# Designing an antibody Fv against the chitobiose EIIA component

The target is the N,N'-diacetylchitobiose-specific EIIA component of the *Escherichia coli* PTS system.

Target sequence (residues written without a prefix): MMDLDNIPDTQTEAEELEEVVMGLIINSGQARSLAYAALKQAKQGDFAAAKAMMDQSRMALNEAHLVQTKLIEGDAGEGKMKVSLVLVHAQDHLMTSMLARELITELIELHEKLKA

Starting Fv (heavy chain H:, light chain L:, each numbered sequentially): VH: QVQLVQSGAEVKKPGASVKVSCKAFGYIFTDLLIHWVRQAPGQGLEWVGWIMFIFGLKRYAQKFQGRVTMTRDTSISTAYMELSRLRSDDTAVYYCARGDDIAAAGIDSWGQGTMVTVSS VL: DIQMTQSPSSVSASVGDRVTIACQASQYIQFYLNWYQQRPGKAPQLLIYAASIRASGVPSRFSGSGSGTDFTLTINSLQPEDFATYYCQQHKSLRYTFGGGTKLEIK

Predicted starting complex, target first:
């Protein structure tokens, strides 16, 4: 079923929607993948590598936040934002990646304490 | 393990169109992204475009804009790439491909390839 | 589009050697870079993603490094099965691009 509430008005608007959606997905996913790789390093006792990977993870999450900021600015310019299922899907990637990072941070700390 | 199976080889004349299919076997996630990548004989890989299978969003390489159309039929789990106004330098193996994690954007599952030959 | 330049275009090396392949992006791509291996007559296979993370099942002799615009793939202790062509690929842009490839020939 077509999402009639968020059909772009022009080809340029369609490209902007694609950039927002894929920007959120790709950057959030990079943050998540790096966080899991960091946890793997911490499980092997390499906390310096884990910390470096968590820093890279934070950088990717910041890129996702920049994309989200463009979305918020676009809403302000149009007065009222329309929500589509594909945009909700992309926001789910951002939110779950944020949660994954918070949990992984705690898990890395736990493994560090277990080695102390 | 997700498996991608492509339609068979095609021989076409210049000016014709070709439509290659890519059937996905296994569970189709809502964020499935299907890439099309081609490789001319003896040459490197060239990205043609992607289509987000469920949502229908797509992006094409600039070189192919206006000649390529990517579609899908969700009822039979099949993606399609149609290339029109074929030229001899479109002769290539055309792959469909996906990553297991769309968010990481790595492509780790490839179809077997479809040879498209364009000759007079 | 972001151009990806690989060097060298081909290299010949012996089993046990260390080989390094370079990839340069025409624009900043942070760490949004993948490496693929393609053996003759086969589809490509993912080796490295996020510039430095090995894909599942990839031997530890493969490593990736770099960020921004300059990246390397290193193969330590080259094995006969490493005869293949290697491609880098960026996904910072939604219009993905591959490098031209580096053919590795085993002496």
């Amino acid at each position: 079923m077509m999402d009639l509430d968020n059909i772009p008005d022009t080809q340029t608007e369609a490209e902007e929607l694609e950039e927002v959606v894929m920007g959120l997905i790709i950057n959030s996913g990079q943050a998540r993948s790096l966080a899991y790789a960091a946890l793997k390093q911490a499980k092997q006792g390499d906390f310096a590598a884990a910390k470096a990977m968590m820093d890279q993870s934070r950088m990717a999450l910041n890129e996702a936040h920049l994309v989200q900021t463009k979305l918020i600015e676009g809403d302000a310019g149009e007065g009222k934002m329309k929500v589509s299922l594909v945009l909700v899907h992309a926001q789910d990637h951002l939110m779950t990646s944020m949660l994954a990072r918070e949990l992984i941070t705690e898990l890395i700390e736990l493994h560090e304490k277990l080695k102390a | 393990q997700v498996q991608l199976v492509q339609s068979g080889a095609e021989v076409k004349k210049p000016g014709a169109s070709v439509k290659v299919s890519c059937k996905a076997f296994g569970y189709i996630f809502t964020d499935l992204l299907i890439h099309w990548v081609r490789q001319a004989p003896g040459q490197g890989l060239e990205w043609v475009g992607w289509i987000m299978f469920i949502f229908g969003l797509k992006r094409y390489a600039q070189k192919f804009q206006g000649r390529v159309t990517m579609t899908r039929d969700t009822s039979i789990s099949t993606a399609y790439m149609e290339l029109s106004r074929l030229r001899s330098d479109d002769t290539a193996v055309y792959y469909c491909a996906r990553g297991d994690d769309i968010a990481a954007a790595g492509i780790d599952s490839w179809g077997q390839g479809t040879m498209v030959t364009v000759s007079s | 589009d972001i151009q990806m330049t690989q060097s060298p275009s081909s290299v010949s090396a012996s089993v046990g050697d260390r080989v390094t392949i370079a990839c340069q992006a025409s624009q900043y791509i942070q760490f949004y870079l993948n490496w693929y291996q393609q053996r003759p007559g086969k589809a490509p296979q993912l080796l490295i993603y996020a510039a430095s993370i090995r894909a599942s099942g990839v031997p530890s002799r493969f490593s990736g490094s770099g960020s921004g615009t300059d990246f390397t793939l290193t193969i330590n202790s080259l094995q006969p099965e490493d005869f293949a062509t290697y491609y880098c690929q960026q996904h910072k842009s939604l219009r993905y691009t591959f490098g031209g490839g580096t053919k590795l020939e085993i002496k």

All structures here are computed, and every binding outcome is inferred from them rather than measured.

## Around H89 and M22

Problem 1. H:D31 rests against H89, L:I53 contacts L34, and L:H91 grazes I26 and Q30. What do H:D31E, L:I53T and L:H91E do together?

Solution. They are predicted to weaken binding, so the starting Fv remains the parent sequence. H:E31 hydrogen-bonds to H89 and H93, L:E91 makes a backbone hydrogen bond with Q30, and L:T53 meets M53. Lost nonpolar contacts, including H:L33 with M22, may outweigh the new bonds.

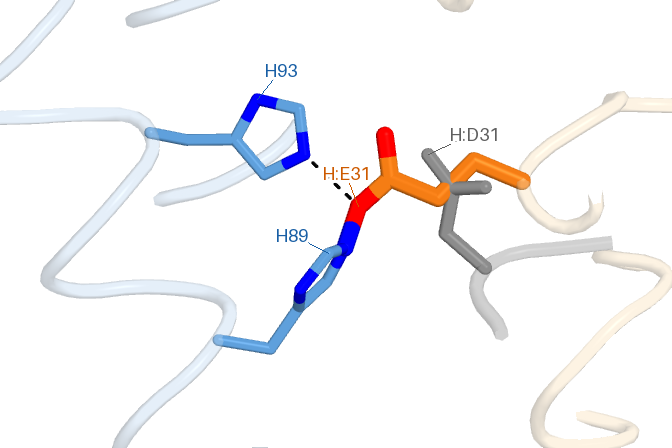
H:D31E near H89 and H93, with the old side chain gray, the new one orange and target residues blue. Here and below, any dashes link polar atoms that lie close in one sampled model; the text goes by what most predictions agree on, which may be fewer bonds.

Problem 2. H:D31 contacts H89, H:F55 covers L85, V86 and H89, and L:Y32 touches I26 and Q30 while hydrogen-bonding to N27. How do H:D31T, H:F55Y and L:Y32I fare?

Solution. This variant is less likely to bind, by the model, and is dropped. H:T31 adds I25 and H93, and H:Y55 keeps the same neighbours, but L:I32 retains only Q30. The Fv shifts and H:R59 loses its salt bridge to E18, which may contribute.

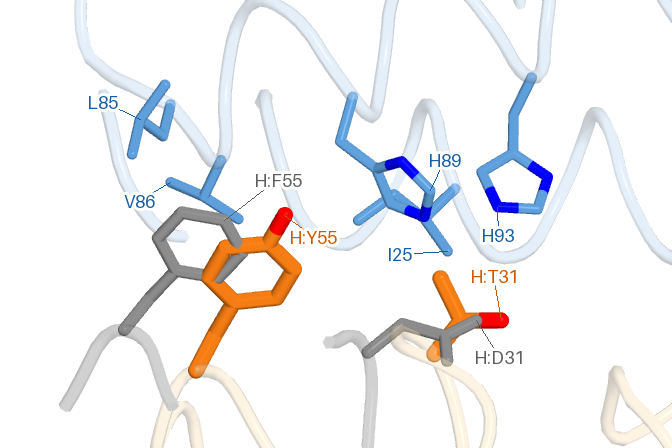
H:F55Y and H:D31T with I25, L85, V86, H89 and H93.

Problem 3. H:M52, in CDR-H2, only skims M22, I25 and V86. What follows from H:M52F?

Solution. The change is predicted to strengthen binding and enters the parent sequence. H:F52 lies against M22 and I25, while CDR-H3 gains contacts with I25 and I26. A rigid ring probably fills this hydrophobic patch better than flexible methionine.

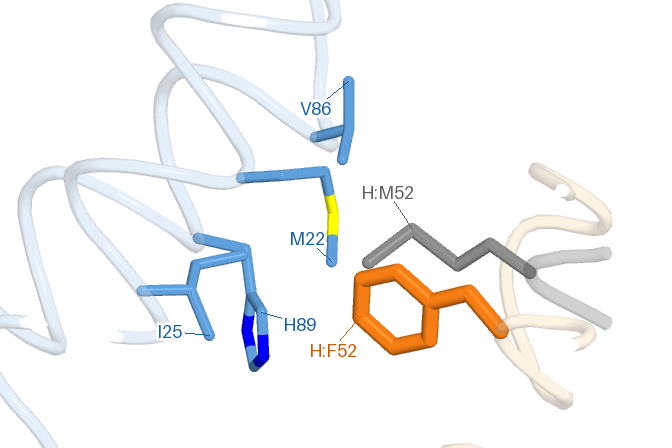
H:M52F among M22, I25, V86 and H89.

Problem 4. H:L57 touches E18, H:R59 forms salt bridges with E18 and E19, and L:L94 contacts E19 and M22. What about H:L57Y, H:R59N and L:L94K?

Solution. Predicted binding weakens, and the parent sequence stays. H:Y57 and H:N59 hydrogen-bond to E18, and L:K94 takes over both salt bridges. The cost may lie elsewhere, as H:F52 loses M22 and H:D101 loses its pairing with R32.

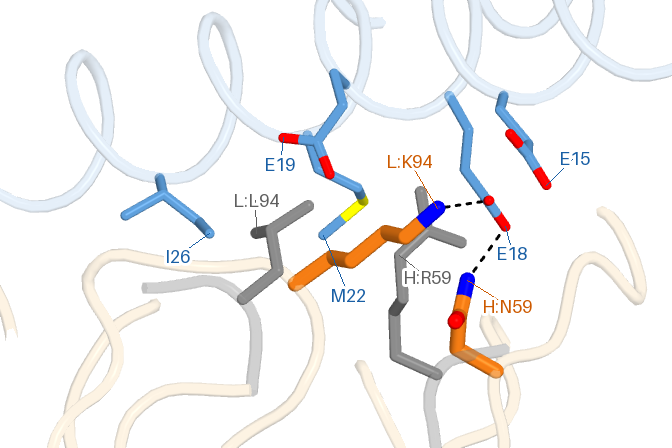
L:L94K and H:R59N beside E18, E19 and M22.

## The light-chain loops and the helix bearing Q56

Problem 5. L:Y32 hydrogen-bonds to N27 and touches Q30, L:I53 contacts M53, and L:H91 grazes I26 and Q30. What is the effect of L:Y32K, L:I53W and L:H91E?

Solution. By the model, this variant is more likely to bind, and it becomes the parent sequence. L:W53 spreads over A49, A52, M53 and Q56, hydrogen-bonding to the last. L:K32 bonds to N27 and Q30 and pairs with E63, while L:E91 hardly reaches the target. The small alanines plausibly leave room for a broad indole, though this variant cannot apportion credit.

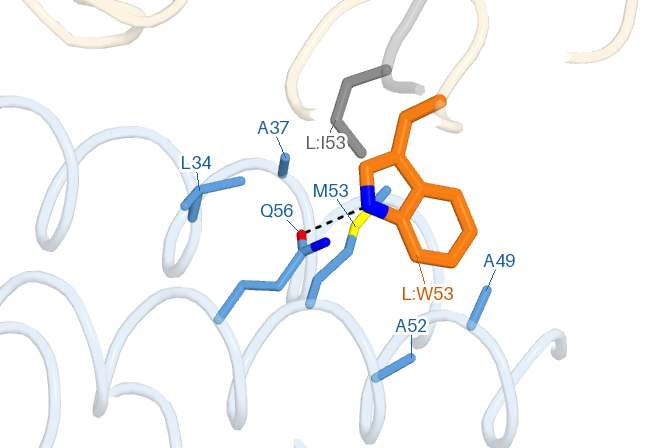
L:I53W with A49, A52, M53 and Q56.

Problem 6. L:Q30, in CDR-L1, brushes M59 and E63. Does L:Q30K alter the prediction?

Solution. Predicted binding is about the same, and the change is not kept. L:K30 forms a salt bridge with E63, but an ion pair at the rim may only just repay the cost of shedding water.

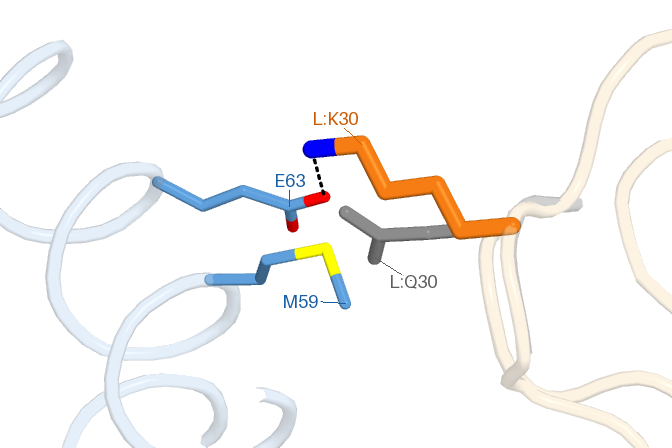
L:Q30K beside M59 and E63.

Problem 7. H:F55 covers L85, V86 and H89, L:F31 contacts L34, Q56 and M59, and L:W53 spans A49, A52, M53 and Q56. How do H:F55W, L:F31Y and L:W53M compare?

Solution. They are predicted to weaken binding and are discarded. H:W55 finds no new partners, while L:Y31 adds hydrogen bonds to the backbone of Q56 and A60. L:M53 holds only M53, so losing the indole's coverage is a plausible cause.

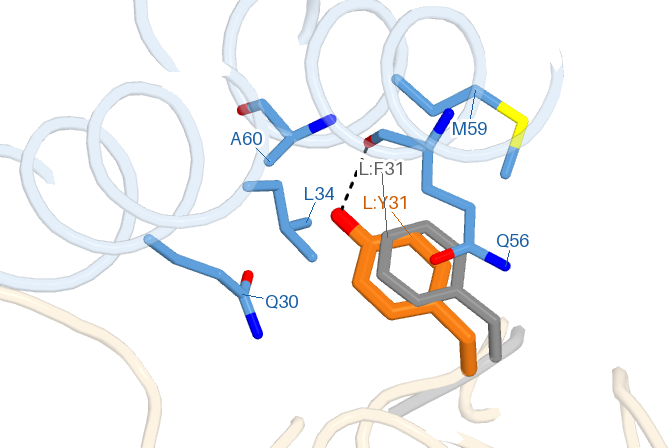
L:F31Y among Q30, L34, Q56, M59 and A60.

Problem 8. H:I102 skims S33 and Y36, L:W53 covers its patch from A49 to Q56, and L:E91 grazes Q30. What do H:I102D, L:W53T and L:E91D yield?

Solution. The modelled chance of binding holds steady, and the parent sequence is retained. H:D102 pairs with R32 and hydrogen-bonds to H93, and L:D91 bonds to Q30. These gains may offset the reduced reach of L:T53, which touches only M53.

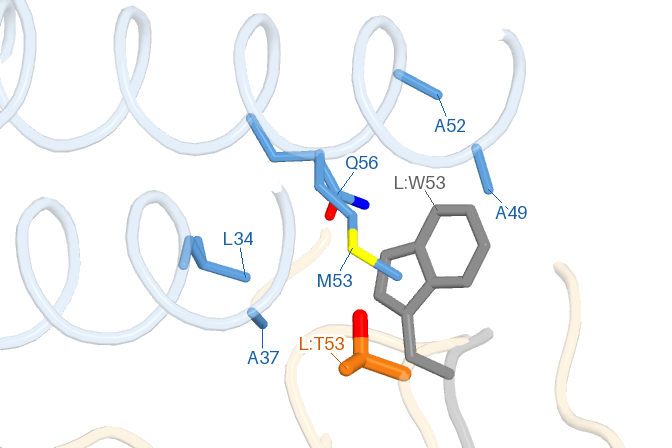
L:W53T with A49, A52, M53 and Q56.

## CDR-H2 and CDR-H3 along the helix bearing Q30

Problem 9. H:L57 contacts E18, M22 and V86, H:I102 skims S33 and Y36, and H:A105 grazes S33. What happens with H:L57F, H:I102D and H:A105L?

Solution. The changes are predicted to strengthen binding, and all three join the parent sequence. H:F57 adds V21, H:D102 forms a salt bridge with R32, and H:L105 lies against Q30, S33 and L34. H:A104 also gains a backbone hydrogen bond with Q30. Fuller packing and matched charges could both help, but their shares are unresolved.

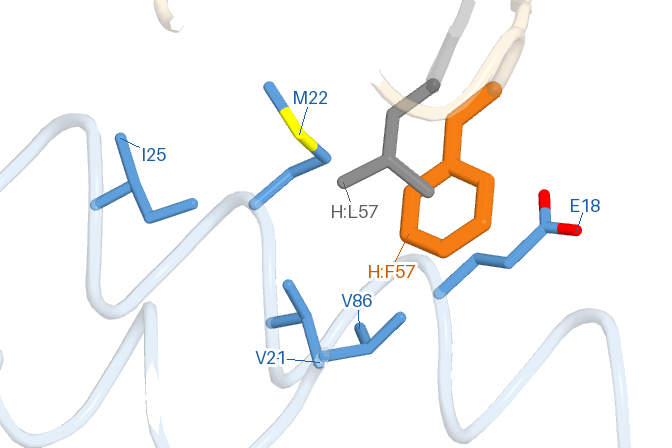
H:L57F among E18, V21, M22 and V86.

Problem 10. H:K58 brushes E18, H:A103 brushes I26, and H:A104 sits against G29 and Q30. What comes of H:K58T, H:A103G and H:A104G?

Solution. The variant is about as likely to bind, by the model, and is not adopted. H:T58 stays peripheral, and neither glycine makes firm contact. The replaced side chains seem to matter little, although a new hydrogen bond from L:Q30 to E63 could mask a cost.

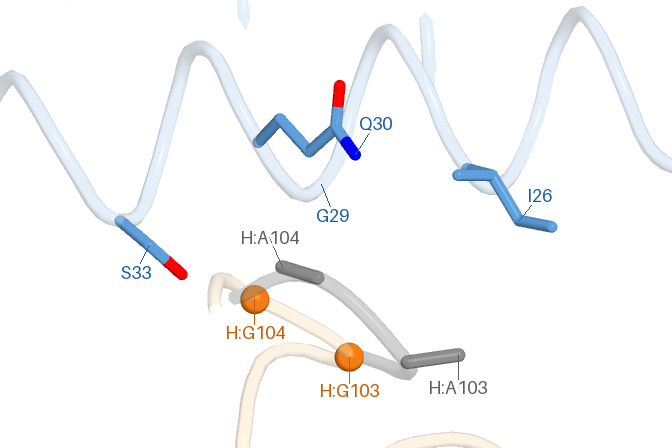
H:A104G and H:A103G near I26, G29, Q30 and S33.

Problem 11. H:F57 covers E18, V21, M22 and V86, H:D100 grazes S33, and H:A104 meets G29 and Q30. How do H:F57K, H:D100S and H:A104E perform?

Solution. They are predicted to weaken binding slightly, so the parent sequence stands. H:K57 makes only glancing contact, H:S100 and H:E104 have no lasting partners, and H:D102 switches from R32 to K40. Charged side chains probably replace the nonpolar packing poorly.

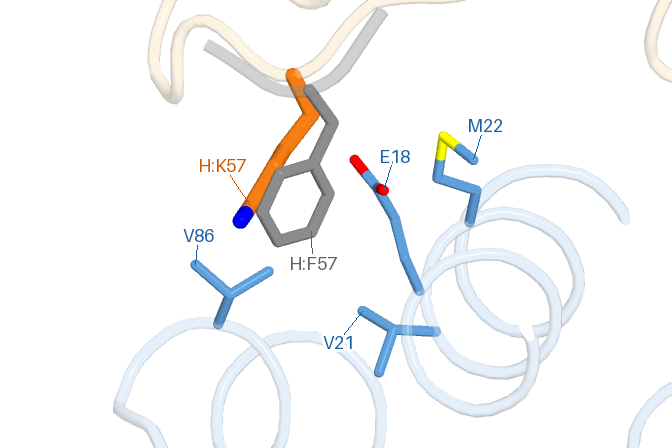
H:F57K with E18, V21, M22 and V86.

## CDR-L2 and the heavy-chain loops

Problem 12. L:W53 lies across A49, A52, M53 and Q56 and hydrogen-bonds to Q56. What does L:W53T do alone?

Solution. Binding becomes less likely, by the model, and tryptophan stays. L:T53 keeps only M53, and H:A104 loses its backbone bond with Q30. Threonine appears too short to span this surface, which supports the idea that other changes compensated in variant 8.

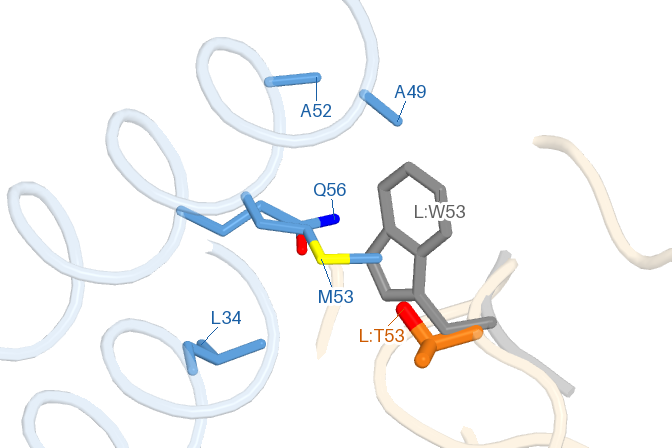
L:W53T beside L34, A49, A52, M53 and Q56.

Problem 13. H:A103, in CDR-H3, lightly touches I26. What is expected of H:A103G?

Solution. Predicted binding is essentially unchanged, and alanine is retained. H:G103 makes no stable contact, and nearby H:D101 gains R32 while H:L105 loses Q30. The methyl group seems dispensable.

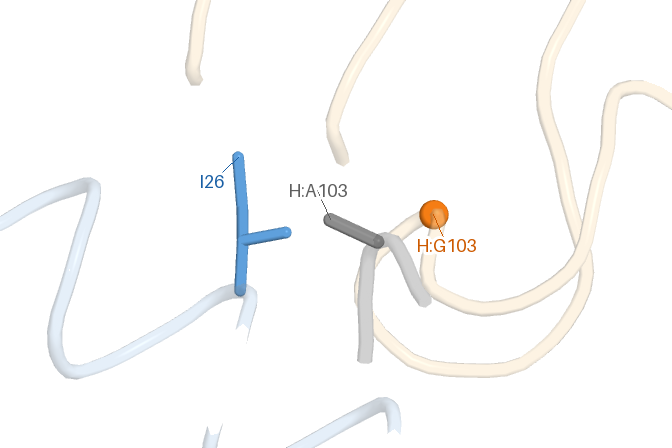
H:A103G next to I26.

Problem 14. H:F52 contacts M22 and I25, H:F57 covers E18, V21, M22 and V86, and L:W53 spans its patch from A49 to Q56. What results from H:F52Y, H:F57I and L:W53T?

Solution. The model finds binding about equally likely, and the parent sequence stays. H:Y52 adds a hydrogen bond to H89, H:I57 loses V21, and L:T53 keeps only M53. Gains such as a bond from H:D102 to S33 may compensate, but the contacts do not clearly explain the tie.

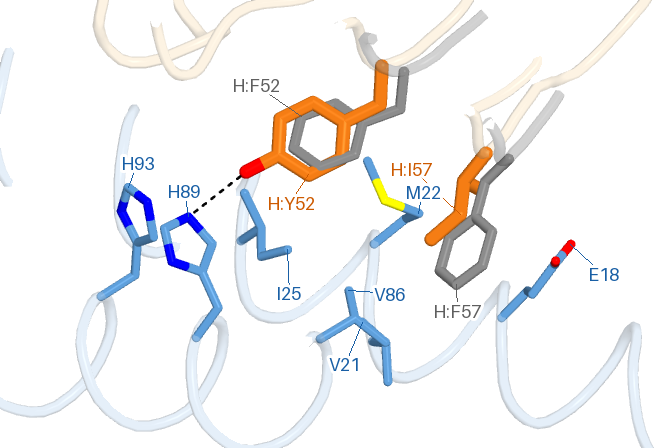
H:F57I and H:F52Y with E18, V21, M22, I25, V86 and H89.

Problem 15. H:F52 rests on M22 and I25, L:Q30 on M59, and L:W53 on A49, A52, M53 and Q56. What about H:F52Y, L:Q30S and L:W53T?

Solution. This combination is predicted to weaken binding and is set aside. H:Y52 again bonds to H89, but L:S30 scarcely reaches M59, L:T53 holds only M53, and H:D102 loses R32. The tyrosine's hydrogen bond apparently does not guarantee compensation for the missing indole.

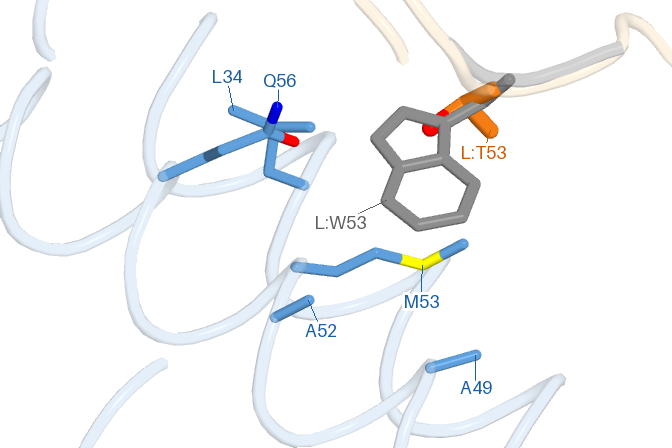
L:W53T near A49, A52, M53 and Q56.

Problem 16. L:W53 contacts A49, A52, M53 and Q56. How does L:W53I, restoring the starting residue, fare?

Solution. The variant is less likely to bind, by the model, and is not kept. L:I53 touches only M53, and L:A50 loses its backbone hydrogen bond with Q56. Hydrophobicity alone seems insufficient without tryptophan's breadth and hydrogen bonding.

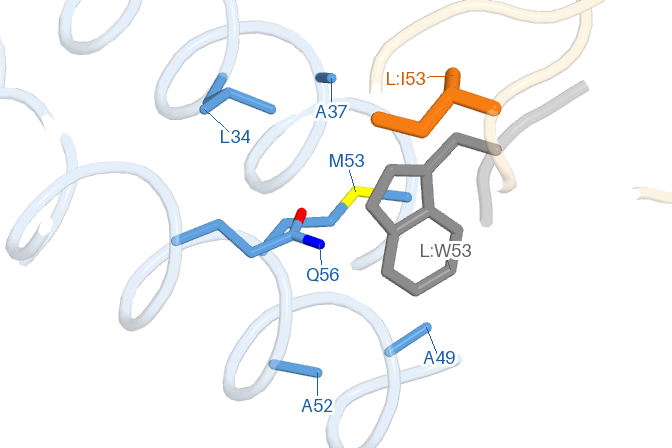
L:W53I with A49, A52, M53 and Q56.

Problem 17. H:A104 sits against G29 and Q30 and makes a backbone hydrogen bond with Q30. What does H:A104G do alone?

Solution. Modelled binding stays level, and the parent sequence is unchanged. H:G104 gives up the packing but keeps the hydrogen bond, suggesting that the methyl group adds little.

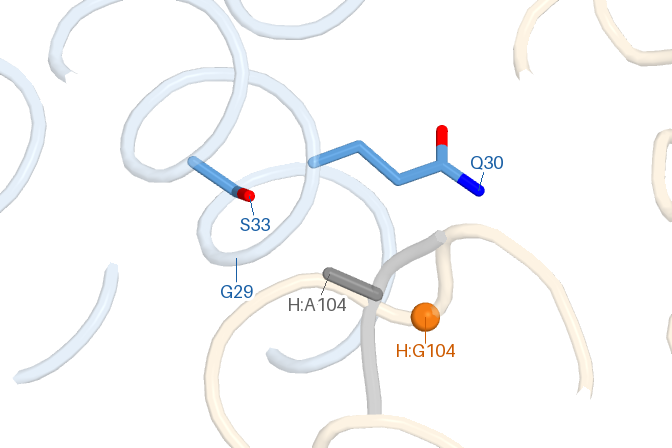
H:A104G beside G29, Q30 and S33.

## The whole interface

The best design is variant 9, which carries H:M52F, H:L57F, H:I102D, H:A105L, L:Y32K, L:I53W and L:H91E. By the model, it is far more likely to bind than the starting Fv, and its interface is predicted with confidence.

Final sequence: VH: QVQLVQSGAEVKKPGASVKVSCKAFGYIFTDLLIHWVRQAPGQGLEWVGWIFFIFGFKRYAQKFQGRVTMTRDTSISTAYMELSRLRSDDTAVYYCARGDDDAALGIDSWGQGTMVTVSS VL: DIQMTQSPSSVSASVGDRVTIACQASQYIQFKLNWYQQRPGKAPQLLIYAASWRASGVPSRFSGSGSGTDFTLTINSLQPEDFATYYCQQEKSLRYTFGGGTKLEIK

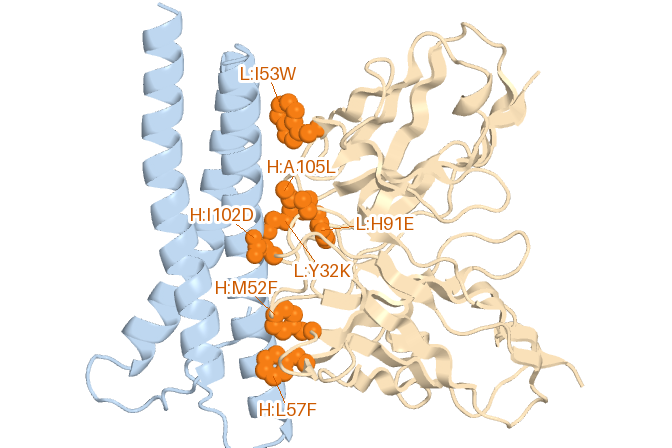
The final complex, with the target pale blue, the binder pale orange and side chains that differ from the start as orange spheres.

The predictions favor aromatic side chains on two patches of this helical surface. The clearest evidence, from single changes, is for phenylalanine at H:52 against M22 and I25, and tryptophan at L:53 across A49, A52, M53 and Q56. H:W50, H:F55, L:L94 and L:F31 supply further packing, while H:D31 bonds to H89 and H93 and H:R59 pairs with E18.

With support only from grouped changes, they also favor phenylalanine at H:57 over V21 and V86, aspartate at H:102 facing R32, leucine at H:105 against L34, and lysine at L:32 bonding to N27 and Q30. H:103 and H:104 accept either alanine or glycine.

The predictions argue against shrinking L:53 and, less certainly, against putting charges at the packing positions H:57, H:104 and L:94. Extra polar contacts, such as a salt bridge from L:30 to E63, do not reliably improve predicted binding.